# Side-chain swaps in a minibinder for tropinone reductase

The target is tropinone reductase from Colocasia esculenta.

Target sequence: MGSIMFISSVASLVALHNMIAYAASKGALNQVTRNLACEWAKDGIRTNCVAPWIIRTSFVEAALQNEEILEEIHSRTPLRRVGETHEVSSLVAYLCMPAASYMMGQVISVDGGMTVNGFYPTHD

Starting binder: GIQYDPARQVFSEEIDSVEEIFDTADELQVEADSLGVDFGPFQIIIVVVYPDKNGEEKIRVFLMRQ

Here is the predicted structure of the unmutated complex.
């Protein structure tokens, strides 16, 4: 029994400014996840996908030094912070465990509530 | 160690734990940069977990271009 995990993005789930090509590419990963889950199930392969919002990695750390960008992220995120890498990797670990054996073709956001946050006060 | 498939422009590395995914992806990106392999804006991270021939769980992180 094997597992494949794709790392997508919340950009595939909601509209983010100036990210059309990136969003399309990550949306393709969401669909590939579903197709492989079905096509490779007979080979004992489970396929799932996590879709992070902003996660503090060394790659994005420079952008997070801009306080205006950071405030925009916090205002849109119910948890009012960026995520940490272990908050994504823990879900990847779970989805790869036998305990998750009936989960196939899922795209699960890890986003501090960002994608379910509708019209909400940003300054209270 | 880092493995590179030049025909597919895919870098990969075996890791001991899923907590290493993002550090490993950064390391693979650095290796790609050093070899002049242009990922463009659309790198893809794939994590594959599988049993080896002895039944031990192995984890491999792949970095590839869309």
């Amino acid at each position: 029994m094997g597992s494949i995990m794709f790392i997508s993005s919340v950009a595939s789930l909601v509209a983010l400014h100036n990210m059309i090509a990136y969003a399309a590419s990550k949306g393709a990963l969401n669909q590939v996840t579903r197709n492989l889950a079905c096509e490779w199930a007979k080979d004992g392969i489970r396929t799932n996908c996590v879709a992070p919002w902003i996660i503090r990695t060394s790659f994005v750390e420079a952008a997070l030094q801009n306080e205006e960008i950071l405030e925009e992220i916090h205002s849109r995120t119910p948890l009012r912070r960026v995520g940490e890498t272990h908050e994504v990797s823990s879900l990847v670990a779970y989805l790869c465990m036998p305990a998750a054996s009936y989960m196939m073709g899922q795209v699960i956001s890890v986003d501090g509530g960002m994608t379910v946050n509708g019209f909400y006060p940003t300054h209270d | 160690g880092i493995q590179y498939d030049p025909a597919r422009q895919v870098f990969s590395e075996e890791i001991d734990s899923v907590e290493e995914i993002f550090d490993t992806a950064d390391e693979l990106q650095v290796e790609a940069d050093s070899l002049g392999v242009d990922f463009g804006p659309f790198q893809i991270i794939i994590v594959v977990v599988y049993p080896d021939k002895n039944g031990e769980e192995k984890i491999r992180v792949f970095l590839m271009r869309q």

All structures and outcomes here come from computation, and none has been measured in an experiment.

## Helix 1, strand 3 and nearby loops

Step 1. The starting binder is the reference until a variant outranks it. F22T replaces a helix 1 phenylalanine that rests against target Thr57, Thr85 and Val88. Before this swap goes on the order sheet, is it predicted to hurt binding?

Result: Yes, predicted binding suffers badly. The variant cannot be placed reliably on the target, probably because threonine is too small and polar to cover the same surface.

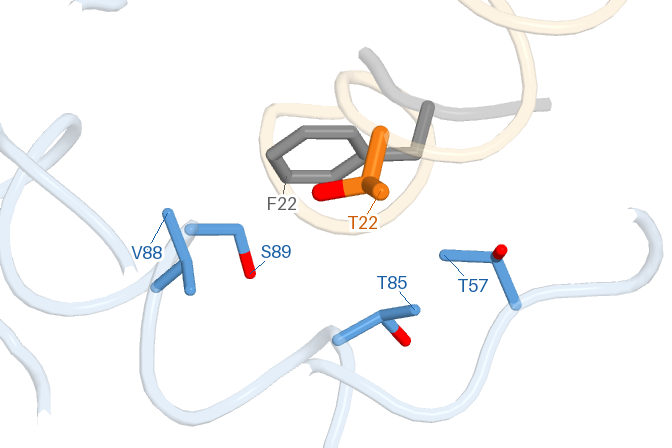
F22T beside target Thr57, Thr85, Val88 and Ser89, with the old side chain gray, the new one orange and target residues blue. Only one of the repeated predictions is pictured each time, with dashes for its possible hydrogen bonds; the text counts only contacts that most of the models share.

Step 2. I46L changes a strand 3 residue lying against target Phe6. Is it worth synthesizing for tighter binding?

Result: Probably not; predicted binding looks unchanged, so the reference stays. Leu46 reaches target Ile4 as well as Phe6, while binder Pro41 takes over from Phe42 against target Tyr22. A hydrophobic side chain of equal size seems to serve equally well.

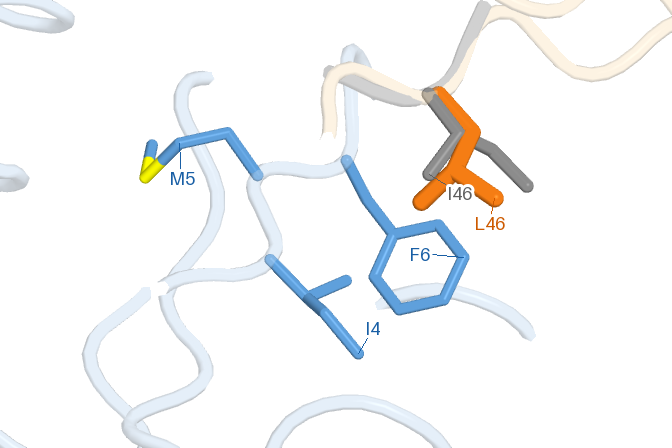
I46L with target Ile4, Met5 and Phe6.

Step 3. P6E, F42P and I45A come together. In the binder's loops, Pro6 has no lasting contact and Phe42 meets target Tyr22. In strand 3, Ile45 contacts target Ile7 through both packing and a backbone hydrogen bond. Weaker or stronger?

Result: Much weaker in the prediction, and the set is dropped. Glu6 makes no stable contact, Pro42 meets target Phe59 instead, and Ala45 loses the hydrogen bond and only grazes the target. Disturbed strand pairing is a plausible cause, though no single swap can be blamed.

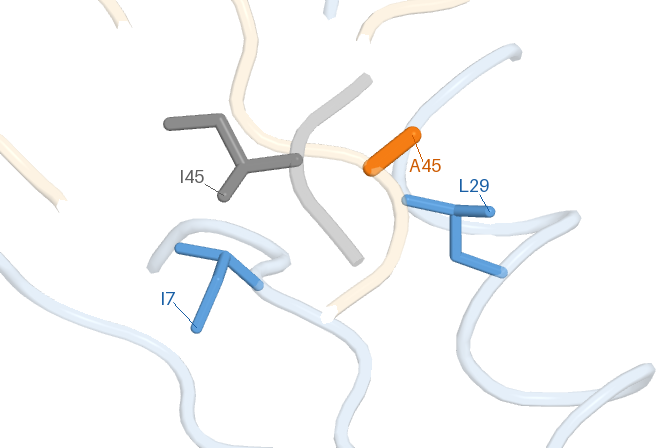
I45A with target Ile7 and Leu29.

Step 4. Q43N, I45L and Q66L alter loop residue Gln43, which brushes target Lys26; Ile45, paired with target Ile7; and terminal Gln66, which touches and hydrogen-bonds to target Ser25. Should we expect them to hurt binding?

Result: No, the modelled effect is essentially neutral, and the reference stands. Asn43 still brushes target Lys26, and Leu45 keeps both interactions with target Ile7. Leu66 touches target Ser25 without the hydrogen bond, suggesting that this bond matters little.

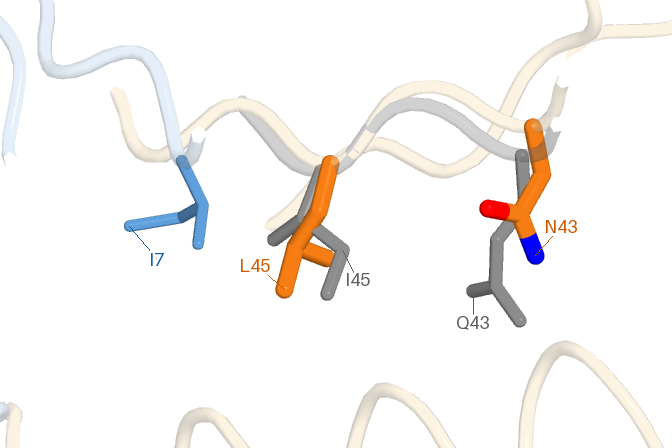
I45L and Q43N with target Ile7.

## The loops and the near end of strand 3

Step 5. F39L changes a loop phenylalanine with no persistent target contact. Does the variant merit synthesis if tighter binding is the goal?

Result: Yes, likely so. Predicted binding improves, and this becomes the reference. Leu39 has no persistent contact either, so its contacts do not explain the gain.

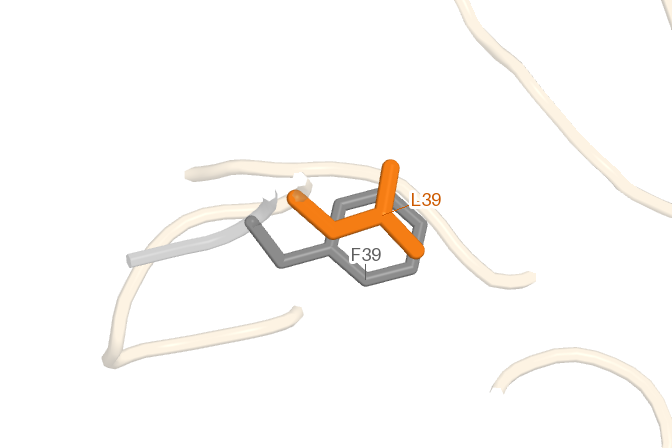
F39L, with no target residue near enough to draw.

Step 6. Q66A shortens the terminal glutamine, which lies against target Ser25 and hydrogen-bonds to its backbone. Is the binder weaker or stronger?

Result: Neither, by prediction, and Gln66 stays. Ala66 only skims target Ser25. As in step 4, the terminal hydrogen bond appears dispensable.

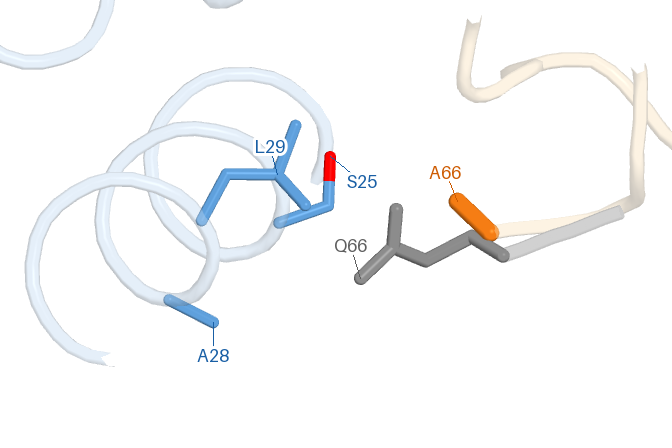
Q66A with target Ser25, Ala28 and Leu29.

Step 7. I46N puts an amide where the strand 3 isoleucine meets target Phe6. Before ordering it, should we expect a cost in binding?

Result: Yes, a large predicted cost, so the swap is rejected. Asn46 still touches target Phe6, but binder Phe42 leaves target Ala21 and Tyr22, and binder Ile44 leaves target Leu29. New contacts elsewhere, including a hydrogen bond from binder Gln43 to target Lys26, do not compensate. Since leucine is tolerated, position 46 probably needs a nonpolar side chain against the aromatic ring.

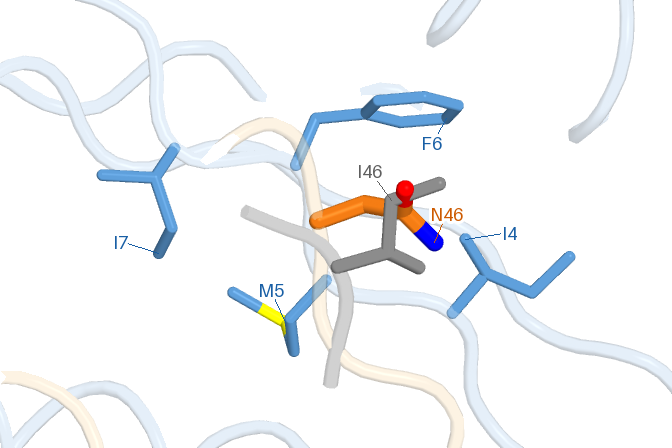
I46N with target Ile4, Met5, Phe6 and Ile7.

Step 8. D16E lengthens an acidic loop residue that has no regular partner on the target. Is it worth making for tighter binding?

Result: Probably not; computed binding is about the same, and the reference holds. Glu16 finds no partner either. Binder Gln66 loses its hydrogen bond to the backbone of target Ser25, again with little apparent consequence.

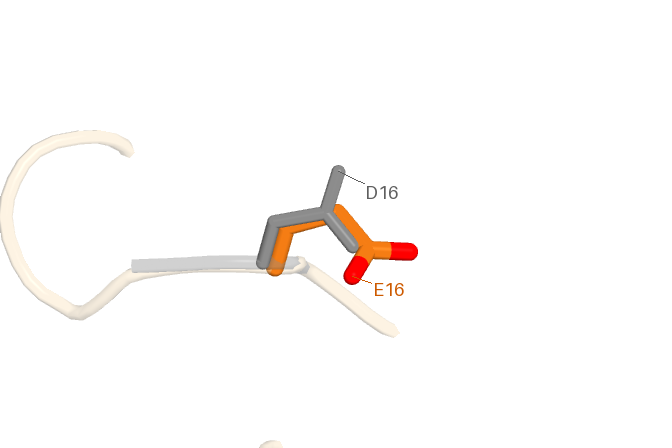
D16E, with no target residue within drawing range.

Step 9. Q43P, I44V and K53E are combined. Binder Gln43 grazes target Lys26, Ile44 in strand 3 leans on target Leu29, and loop residue Lys53 has no lasting contact. Weaker or stronger?

Result: Stronger, as modelled, and all three enter the reference. Pro43 and Val44 keep their predecessors' contacts, and Glu53 gains none. Proline may stiffen the loop, valine may suit the strand, or the charge reversal may help, but the contacts single out no cause.

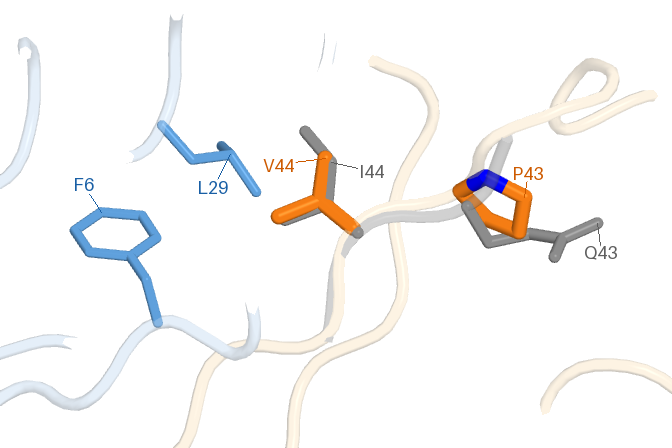
I44V and Q43P with target Phe6 and Leu29.

## Around the target's Val92 helix

Step 10. V18F enlarges a helix 1 valine that touches target Ser89 and Ala93 in the reference. Before it goes on order, is it predicted to hurt binding?

Result: No, it helps predicted binding and is carried forward. Phe18 lies against target Val92, Ala93 and Cys96. The ring probably covers this largely nonpolar helix face more fully than valine can.

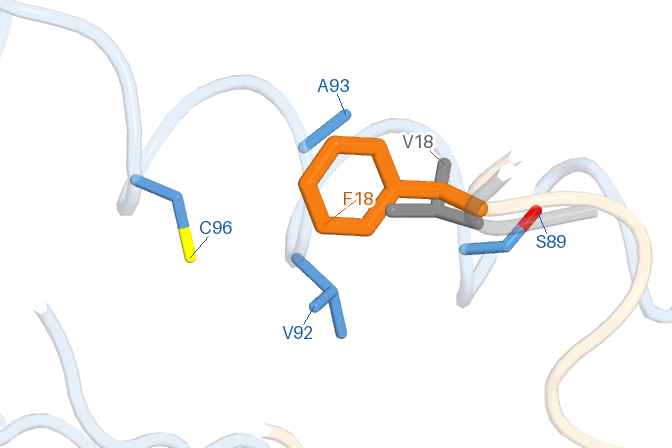
V18F with target Ser89, Val92, Ala93 and Cys96.

Step 11. V44N, V47I and V49P all fall in strand 3. Binder Val44 touches target Leu29. Binder Val47 and Val49 form backbone hydrogen bonds with target Met5 and Ser3, and touch target Val92 and Cys96, respectively. Is this variant worth synthesizing?

Result: No, it is predicted to bind worse and is set aside. Asn44 trades its packing for a hydrogen bond to target Lys26, and binder Gln66 leaves target Ser25. Ile47 adds packing against target Met5 and Ile7. Pro49 remains in contact but loses its backbone bond. Proline lacks an amide hydrogen and suits strands poorly, so it may contribute, as may the polar residue at 44.

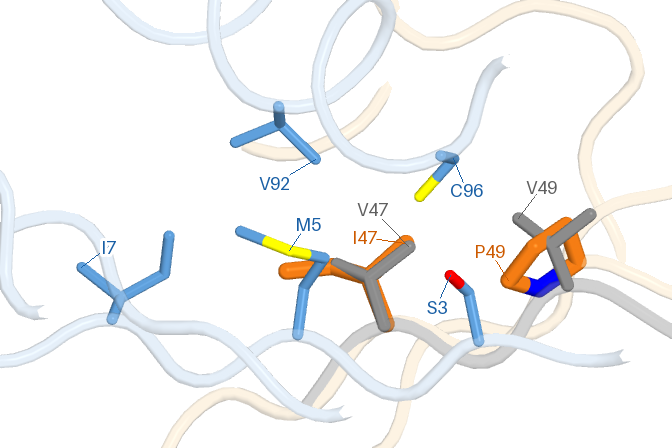
V47I and V49P with target Ser3, Met5, Ile7, Val92 and Cys96.

Step 12. E19Y replaces a helix 1 glutamate that only just reaches target Ser89. Weaker or stronger with tyrosine?

Result: Far weaker by prediction, so Glu19 stays. No dependable bound arrangement emerges. The ring's bulk or the lost charge could be responsible, but the faint original contact does not explain so large an effect.

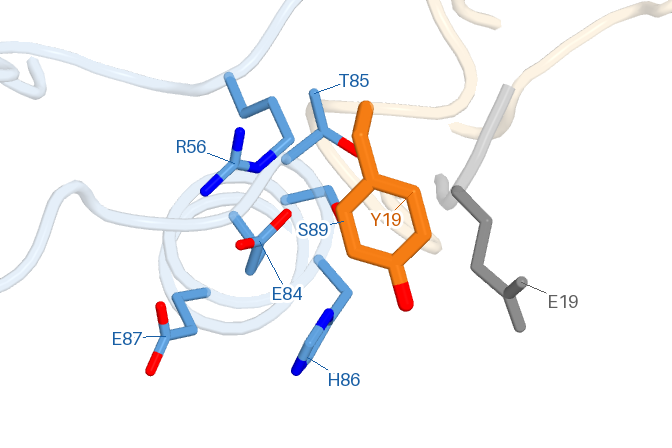
E19Y laid onto the reference pose, with target Arg56, Glu84, Thr85, His86, Glu87 and Ser89.

Step 13. F18L puts leucine in place of the ring that spans target Val92, Ala93 and Cys96. Would ordering it mean giving up predicted affinity?

Result: Yes, modelled binding suffers, and Phe18 is retained. Leu18 holds target Val92 and Ala93 but misses Cys96. Both valine and leucine rank below phenylalanine, suggesting that the ring's reach and breadth matter.

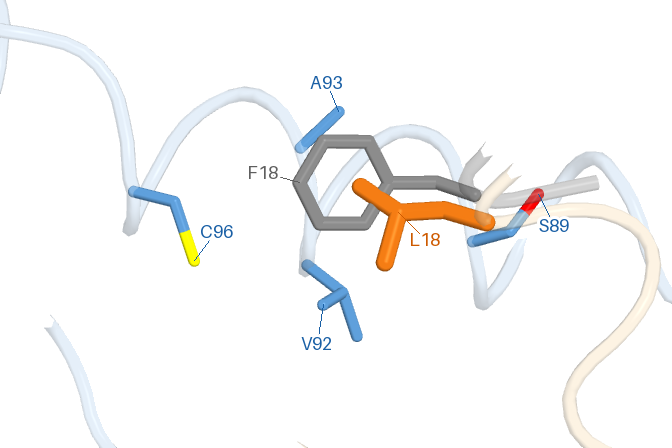
F18L with target Ser89, Val92, Ala93 and Cys96.

## Across helix 1, the Phe42 loop and strand 3

Step 14. I21E, F42W and V49Y arrive together. In helix 1, Ile21 contacts target Val92. Binder Phe42 rests on target Ala21 and Tyr22, and binder Val49 pairs with target Ser3 and touches Cys96. Is the combination worth making for tighter binding?

Result: No, it is expected to bind far worse and is discarded. The complex is too uncertain for contacts to be assigned. A charge against target Val92 or crowding by the larger rings could each be at fault.

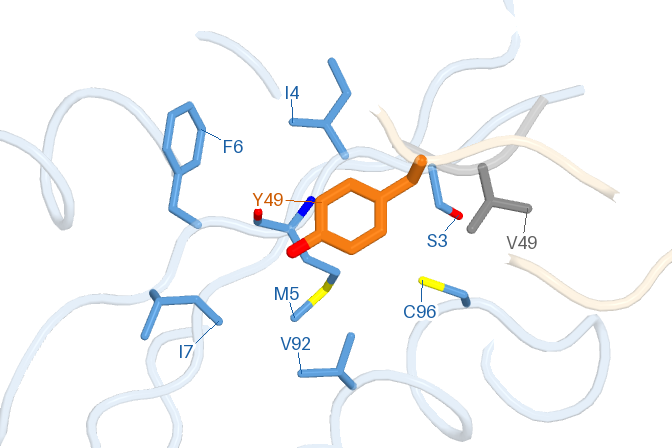
V49Y laid onto the reference pose, with target Ser3 through Ile7, Val92 and Cys96.

Step 15. F42Y adds a hydroxyl to the loop ring lying on target Ala21 and Tyr22. Weaker or stronger?

Result: Neither; predicted binding is similar, and the reference is kept. Tyr42 has the same partners, so the ring probably does the work while the hydroxyl adds little.

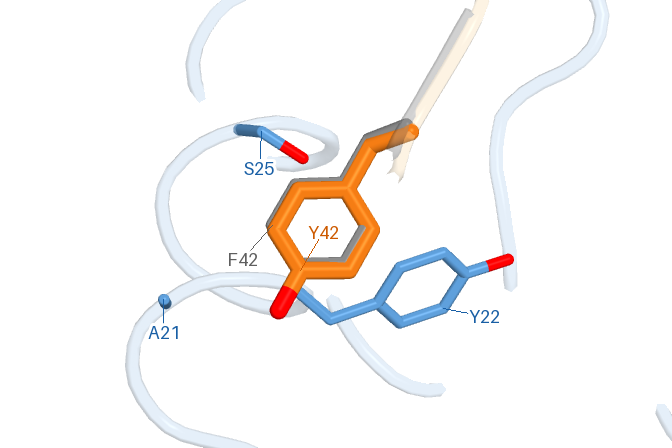
F42Y with target Ala21, Tyr22 and Ser25.

Step 16. F22T, V47M and V49Q replace the ring on target Thr85 and Val88 and the two valines paired with target Met5 and Ser3. Before ordering, should we expect them to hurt binding?

Result: Yes, computed binding suffers, and the reference remains. Both backbone bonds survive and Gln49 still touches target Cys96, but Met47 packs against target Met5 rather than Val92. Thr22 merely brushes target Thr57, binder Ile21 leaves target Val92, and binder Asp26 loses its hydrogen bond to target Ser58. A loosened helix 1 would fit step 1, though the contacts do not show why the loss is milder here.

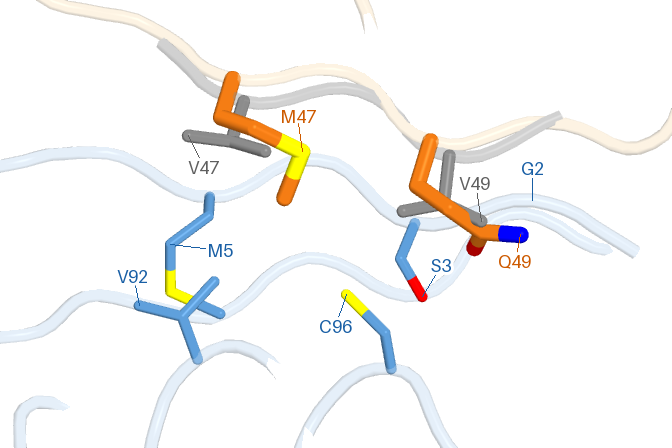
V47M and V49Q with target Gly2, Ser3, Met5, Val92 and Cys96.

## The whole interface

The best design is the reference from step 10, carrying V18F, F39L, Q43P, I44V and K53E. It ranks far above the start, with a confidently predicted interface.

Final binder: GIQYDPARQVFSEEIDSFEEIFDTADELQVEADSLGVDLGPFPVIIVVVYPDENGEEKIRVFLMRQ

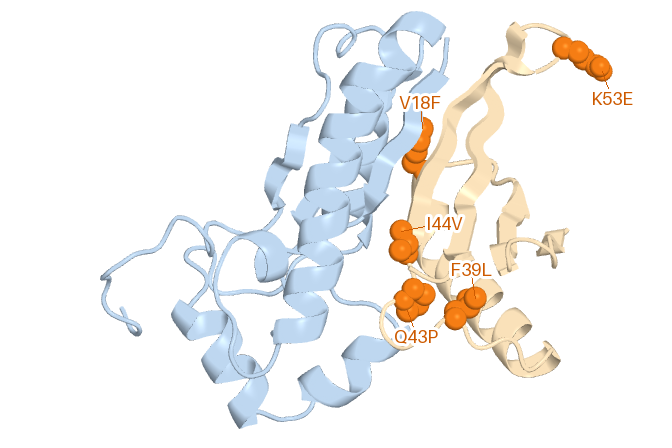
The final complex, with the target pale blue, the binder pale orange and side chains that differ from the start as orange spheres.

The predictions favor a binder strand whose positions 45, 47 and 49 pair through the backbone with target Ile7, Met5 and Ser3. Its side chains are best kept nonpolar: isoleucine or leucine at 45, either of those at 46 against target Phe6, and valine at 44, 47 and 49. In the adjoining loop, phenylalanine or tyrosine at 42 suits target Ala21 and Tyr22.

On helix 1, they favor phenylalanine at 18 and 22, covering the target helix from Thr85 to Cys96. The best design also keeps Ile21 against target Val92 and Asp26 bonded to target Ser58, though neither is tested alone. Leucine is preferred at binder position 39 for unclear reasons, while 16 and 66 tolerate the swaps tried.

The predictions argue against small polar residues at 22 or 46, smaller side chains at 18, and tyrosine at 19. Combined swaps suggest, less firmly, avoiding proline at 42 or 49, asparagine at 44, alanine at 45 and a charge at 21.